# Editing a minibinder against a DUF4286 protein

The target is a DUF4286 domain-containing protein from a Bacteroidota bacterium.

Target sequence: MIIYNTTINVNDDIVDDFINWIKQKYIPKIIDTRLFIEVNLFEVLVEEEMGGITFSLQHSIRSIDDYNEFNEKYFQKFDKMFYDKFTNNYVTFSSILQKVEL

Starting binder: MTKYKVLGTRQSPGGRNDYRATAAVVKANFEIAGFDVEVFKDKDDVKEAVDEYAKDVDPDKVGNVVVAEQDDIIYVFVVNKDGSVEPFIYDLN

Predicted complex (target, then binder):
């Protein structure tokens, strides 16, 4: 199982718009790709003062092959959706994680 | 405790060009995944830290991440639990 973990810091004045957009626009569209098991949004409680509000958008993916298809076919579309909606109001970083079985 | 191996990272263009927000977002990303994160001001301080973490892997931890930002470049080094080191380098411009 793969976790595509996106951390997003957004400016205070767009937080409500960001949450609504994630719920109403982003999640429905990314689920429609059929490449994701689930997508969840979490608020991240950070120790440092960095301004804004920090979120984690966690995408559960069945396999690395499905992530590679997302990366080839869909990533640029979704990246553009964020940029077009929230230009200059967010900073983001993503990690791609493989769950290690114990 | 669930354990993870980092396969990759990526950065999307966008928001504020604020060094603390960029390094803090990277730190938050890996801390959520259970990594211990150390941030440096100078990329030259990174090598010794990476070498020490790779040599002395803590079996009770997910791994270590070393971050440095210098000259509008962010340097991210992931030391996985197996001792493997994955470098990721990003131009912030």
């Amino acid at each position: 199982m793969i976790i595509y973990n996106t951390t997003i810091n957004v400016n205070d004045d767009i937080v409500d718009d960001f949450i609504n957009w994630i719920k109403q626009k982003y999640i429905p569209k990314i689920i429609d790709t059929r490449l994701f098991i689930e997508v969840n949004l979490f608020e991240v409680l950070v120790e440092e003062e960095m301004g804004g509000i920090t979120f984690s958008l966690q995408h559960s993916i069945r396999s690395i092959d499905d992530y590679n298809e997302f990366n080839e076919k869909y990533f640029q579309k979704f990246d553009k959706m964020f940029y077009d909606k929230f230009t200059n109001n967010y900073v983001t970083f993503s990690s791609i994680l493989q769950k290690v079985e114990l | 405790m669930t354990k993870y191996k980092v396969l990759g990272t990526r950065q999307s263009p966008g928001g504020r060009n604020d060094y603390r927000a960029t390094a803090a977002v990277v730190k938050a990303n890996f801390e959520i995944a259970g990594f211990d994160v150390e941030v440096f001001k100078d990329k030259d301080d990174v090598k010794e830290a990476v070498d020490e973490y790779a040599k002395d892997v803590d079996p009770d931890k997910v791994g270590n991440v070393v971050v440095a930002e210098q000259d509008d470049i962010i340097y991210v080094f992931v030391v996985n639990k197996d001792g493997s080191v994955e470098p990721f380098i990003y131009d912030l411009n």

All structures and all effects on binding are computed rather than measured.

## Trial 1: Y4F, T9I, T22E, F30K

In the starting binder, the first baseline, strand residues Y4 and T9 rest on target L97/K99 and F93, respectively. In the first helix, T22 grazes target V91 and F30 meets F93 and S95. Per the model, these edits probably lower affinity sharply. No reliable pose emerges. Charge replacing an aromatic beside target F93 may contribute, but no edit is isolated.

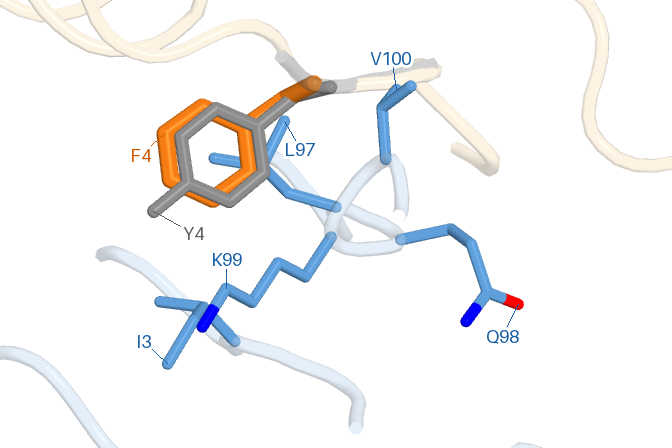
Y4F near target L97 and K99, with the old side chain gray, the new one orange and target residues blue. Only one of the repeated predictions is pictured each time, with dashes for its possible hydrogen bonds; the text follows the consensus of the predictions, so the two can differ.

## Trial 2: T9I, A28I

Binder T9 touches target F93, while helical A28 barely reaches V44 and V46. The predicted affinity is improved, and both edits carry forward. I9 keeps the F93 contact and I28 reaches V46, so added nonpolar surface plausibly helps. T9I alone is thus unlikely to explain trial 1.

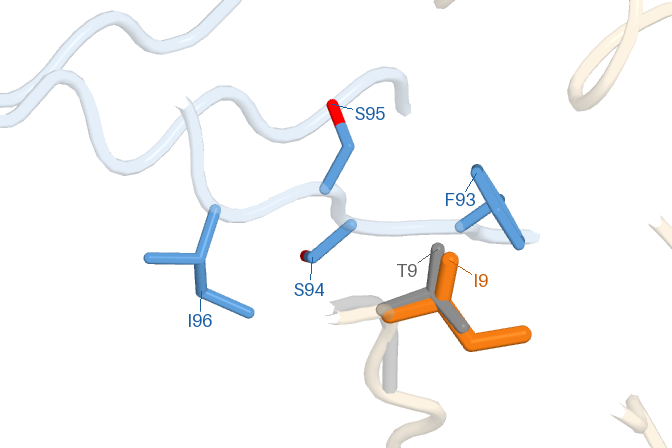
T9I near target F93 and S95.

## Trial 3: V26D, N29Q, I32V, Y90F

Binder V26 and the later strand's Y90 touch target F93, and I32 skims V44. Helical N29 hydrogen-bonds to target N5, T7, S95 and the backbone of N5 and F93. Modeling suggests that the edited binder loses much affinity. V32 and F90 make no lasting contact, Q29 loses the N5 backbone bond, and D26 sets a charge against F93's ring. Any of these could be costly.

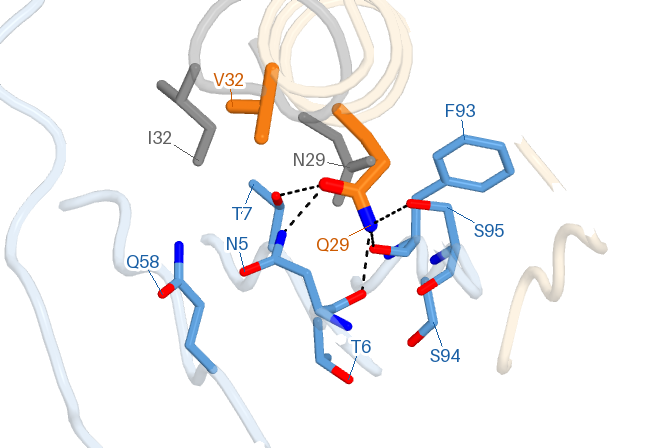
N29Q and I32V near target N5, T7 and F93.

## Trial 4: T2I, R10Q, P13D, V26I

Binder T2 has no steady partner, strand residue R10 hydrogen-bonds to target Y67 and N71, loop residue P13 meets D79 and Y83, and V26 touches F93. Compared with the baseline, this binder shows a predicted gain in affinity, and all four edits stay. I2 reaches target K99, I26 holds F93, and Q10 keeps the Y67 bond. Added packing may outweigh D13's like charge beside target D79.

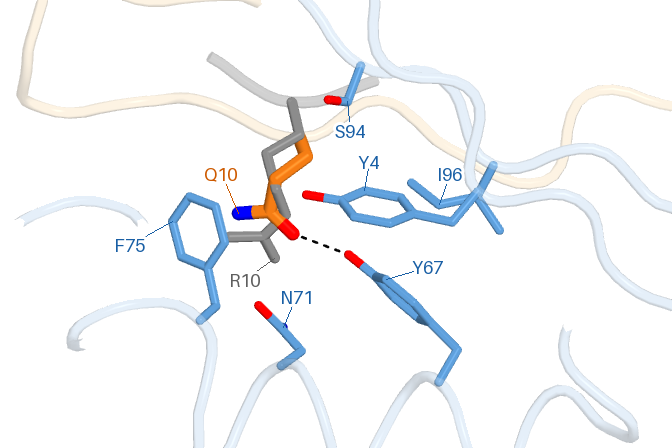
R10Q near target Y67, N71 and F75.

## Trial 5: I2F, I9Q, A21I, A24K

Binder I2 and I9 touch target K99 and F93, while helical A21 and A24 touch V91 and M50. Frankly, the mutant looks like a step backward in the model. I21 and K24 add contacts, but F2 leaves K99 and binder V25 loses F93. Polar Q9 may also suit that ring less well than isoleucine.

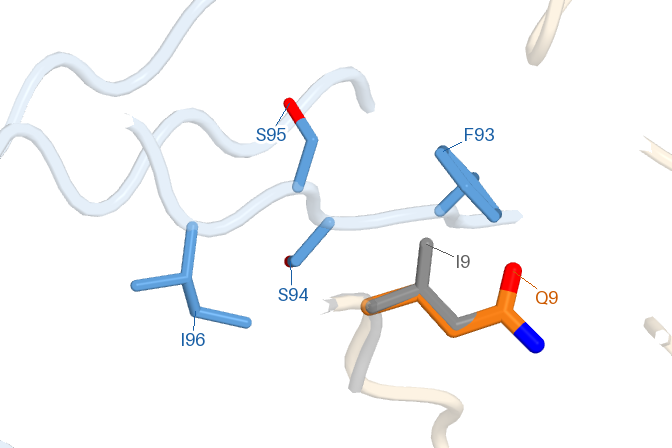
I9Q near target F93 and S95.

## Trial 6: K3I, G8Y

Binder K3 and G8 pair through their backbones with target V100 and I96, and K3 touches L102. Per the model, the edits probably lower affinity. Both pairings survive, and Y8 adds packing on target I64 and Y67. Binder G15 loses its bond to target Y90, but the contacts offer no clear explanation.

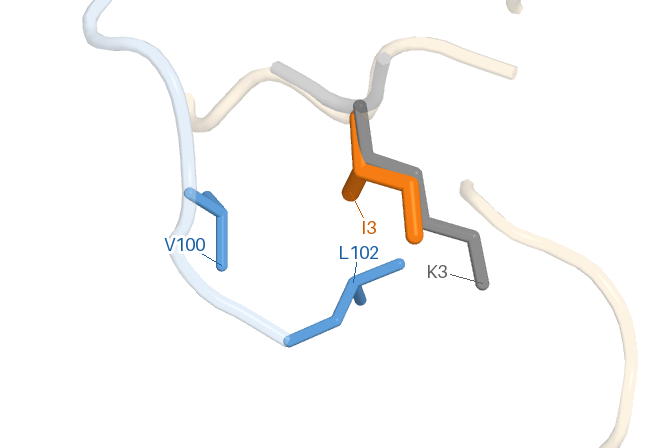
K3I near target V100 and L102.

## Trial 7: V6D, G15T

Binder V6, in the first strand, lies against target L97, and loop residue G15 bonds through its backbone to Y90. The predicted affinity is severely compromised. T15 touches target V91 instead, D6 has no stable contact, and binder K3 and Y4 let go of V100 and L97. Charge beside a leucine plausibly loosens this end of the strand.

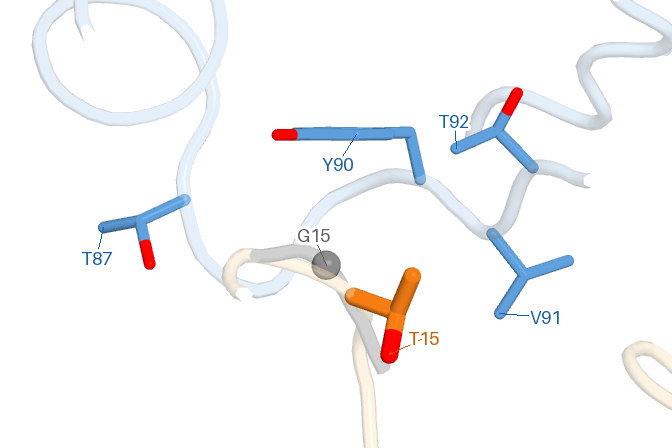
G15T near target Y90 and V91.

## Trial 8: G8D, D13R, I28S, N80Y

Binder G8 pairs with target I96, D13 sits beside D79, I28 touches T7, V44 and T54, and N80 has no steady partner. Modeling suggests that the binder gains affinity, making this the baseline. D8 hydrogen-bonds to target Y67, S28 to E48, and R13 keeps the backbone bond to D79. Y80 remains unengaged. New polar bonds and relief of charge repulsion may share the credit.

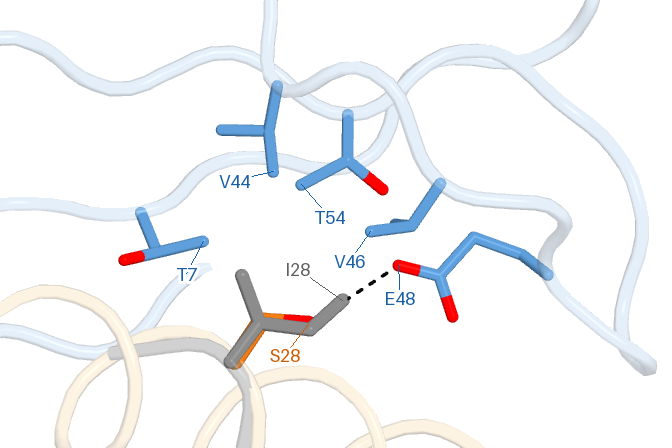
I28S near target V44, E48 and T54.

## Trial 9: R20Y, S28P

In the binder's first helix, R20 grazes target E49 and S28 bonds to E48. Relative to the baseline, the model shows a loss of affinity. Y20 reaches target M50, but the E48 bond disappears, as does binder N29's backbone bond to N5. Proline lacks a backbone NH and may distort the helix.

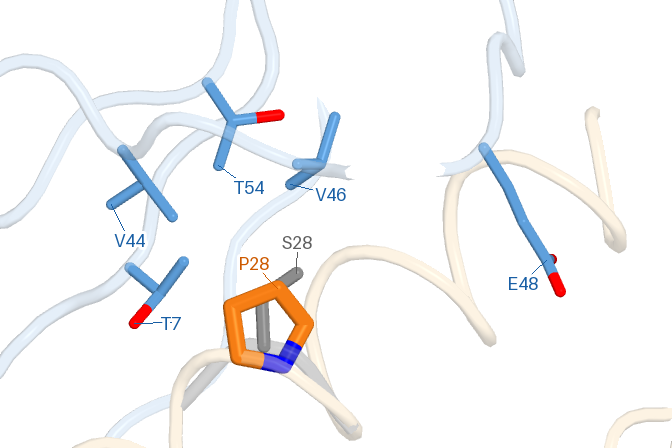
S28P near target T7, V44 and E48.

## Trial 10: Q11F, E69K

Binder Q11, just past the first strand, brushes target F75, while E69 has no steady contact. This mutant looks like an improvement in the model and becomes the baseline. F11 joins the cluster around target F93, and binder R16 gains bonds to N9 and N11, though S28 loses E48. Aromatic packing is a plausible cause, but K69, still unengaged, could act indirectly.

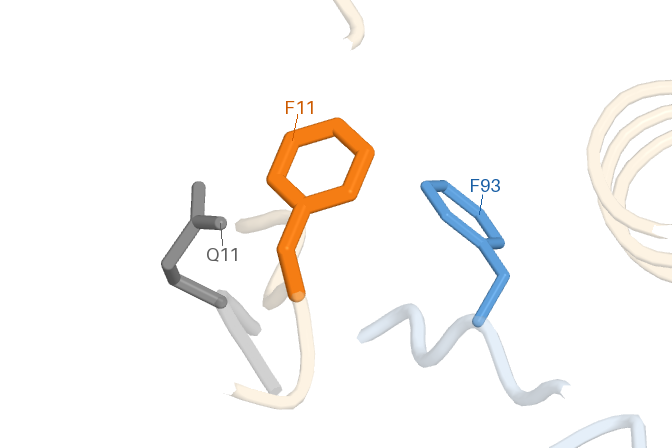
Q11F beside target F93.

## Trial 11: Y4F, N29Q

Binder Y4 covers target L97, Q98 and K99, while N29 bonds to T7, S95 and the backbone of N5 and F93. Per the model, the pair probably lowers affinity greatly. F4 retains its packing, whereas Q29 loses both of those backbone bonds. As in trial 3, glutamine may be too long for this polar network, although Y4F could also contribute.

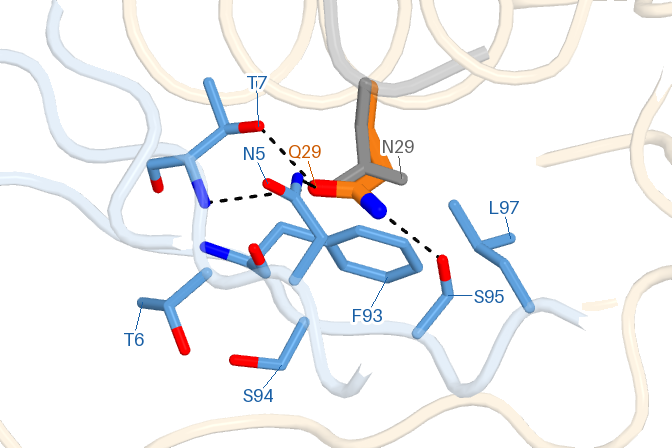
N29Q near target N5, T7, F93 and S95.

## Trial 12: G14A, A21S, A24P, N29L

Binder G14 skims target Y83, A21 touches M50 and V91, A24 touches M50, and N29 holds its polar network. The predicted affinity is heavily compromised. A14 and S21 make only marginal contact, and L29 packs without hydrogen bonding. Those lost bonds are a likely cost, and P24 may also bend the helix.

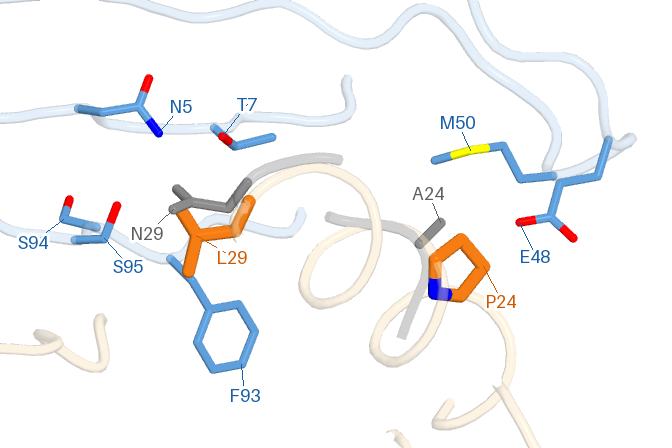
N29L and A24P near target T7, M50 and F93.

## Trial 13: K5E, V6I, D8E, Q10N

Along the binder's first strand, K5 pairs with target Q98, V6 touches L97, D8 bonds to Y67, and Q10 bonds to Y4 and N71 while touching F75. Modeling suggests that the binder loses affinity. Backbone pairing and L97 packing persist, but E8 loses the Y67 bond and N10 all its side-chain contacts. Reach seems to matter at both positions.

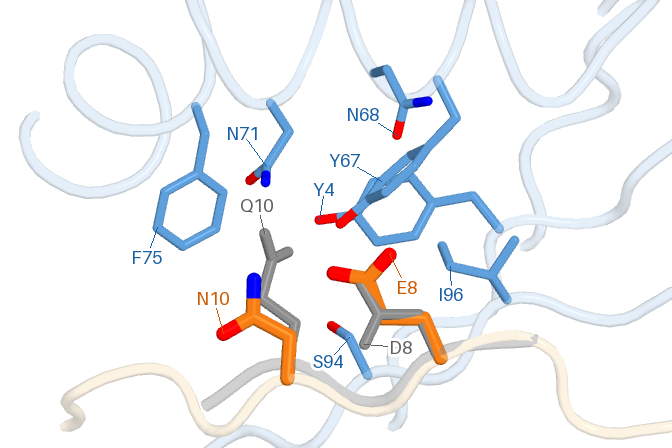
Q10N and D8E near target Y4, Y67 and N71.

## Trial 14: K5R, R16K, A24L, A49T

Binder K5 pairs with target Q98, loop residue R16 bonds to N9, N11 and Y90, A24 touches M50, and A49 has no steady partner. Against the baseline, predicted affinity shows essentially no change, and the edits are not kept. K16 preserves those bonds, suggesting that either long, basic side chain serves. R5 adds a Q98 bond and L24 reaches V46, perhaps offset by lost packing at binder A21.

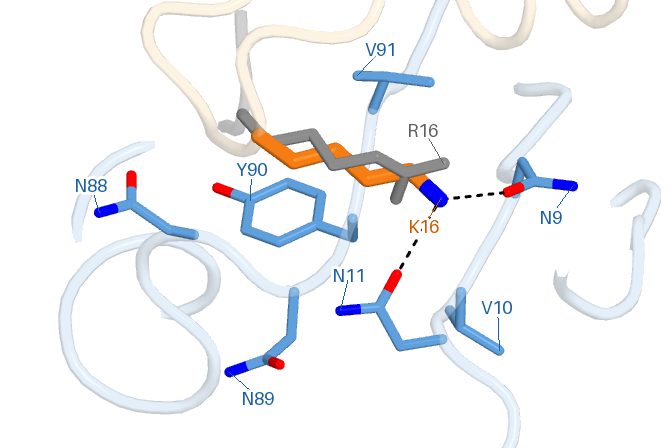
R16K near target N9, N11 and Y90.

## Trial 15: K3I, F11W, S12V, A33E

Binder K3 pairs with target V100, F11 touches F93, S12 bonds to D79, and helical A33 meets L97. Frankly, the mutant looks like a large step backward in the model. I3 and W11 hold their contacts, but V12 cannot replace serine's hydroxyl, and binder R13 also loses D79. That loss may matter, as may E33's charge against L97, despite its new bond to target S95.

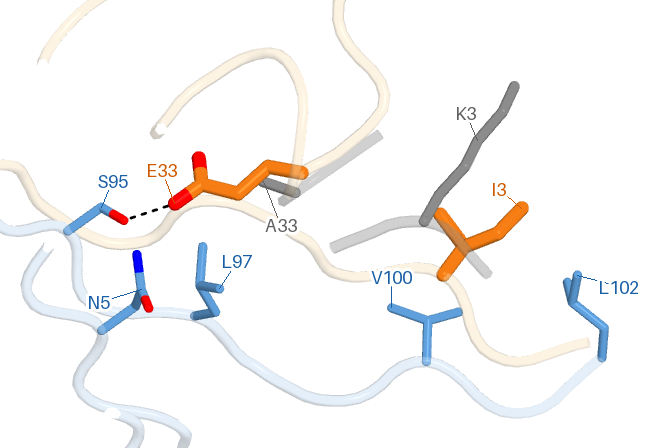
K3I and A33E near target S95, L97 and V100.

## Trial 16: K3R, G15L, I26V, S28Y

Binder K3 pairs with target V100, G15 grazes N88, I26 touches F93, and S28 skims V44 and E48. Per the model, the edits probably lower affinity sharply. R3, L15 and Y28 all add packing and V26 keeps F93, yet binder S12 and R16 lose their bonds to target D79 and N9. As in trial 7, replacing glycine may reshape the loop.

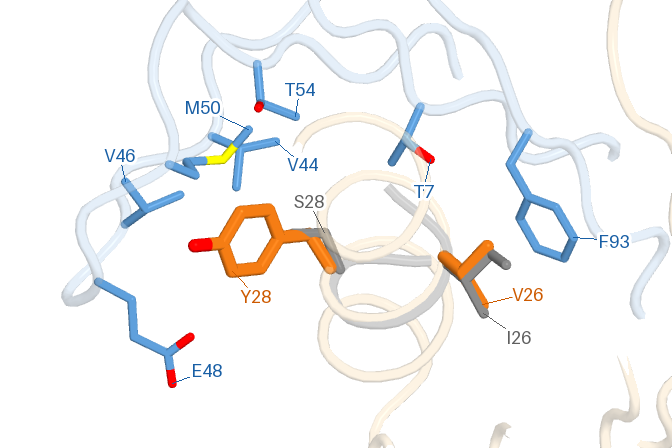
S28Y and I26V near target V44, M50 and F93.

## The final design

The best design comes from trial 10, with a confidently modelled interface and far better predicted binding than the start. It carries T2I, G8D, T9I, R10Q, Q11F, P13R, V26I, A28S, E69K and N80Y.

Final binder: MIKYKVLDIQFSRGGRNDYRATAAVIKSNFEIAGFDVEVFKDKDDVKEAVDEYAKDVDPDKVGNVVVAKQDDIIYVFVVYKDGSVEPFIYDLN

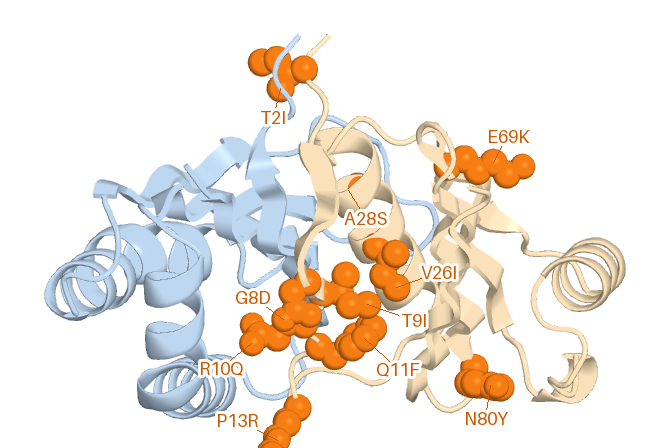
The final complex, with the target pale blue, the binder pale orange and changed side chains as orange spheres.

## What this target wants

The predictions favor a binder strand that pairs through positions 3, 5, 7, 8 and 10 with target S94 to V100. They favor nonpolar side chains at binder positions 9, 11, 25, 26, 30 and 77 around target F93, and at 6 and 33 against L97.

The favored polar contacts depend on reach: binder N29 to target T7, S95 and the nearby backbone, D8 to Y67, Q10 to Y4 and N71, S12 to D79, and arginine or lysine at 16 to N9 and N11.

Since edits come in groups, individual preferences remain inferences. The predictions argue against replacing binder N29 or G15, putting proline in the first helix, and placing charge against target F93 or L97. Extra packing seldom appears to repay lost hydrogen bonds at these key polar positions.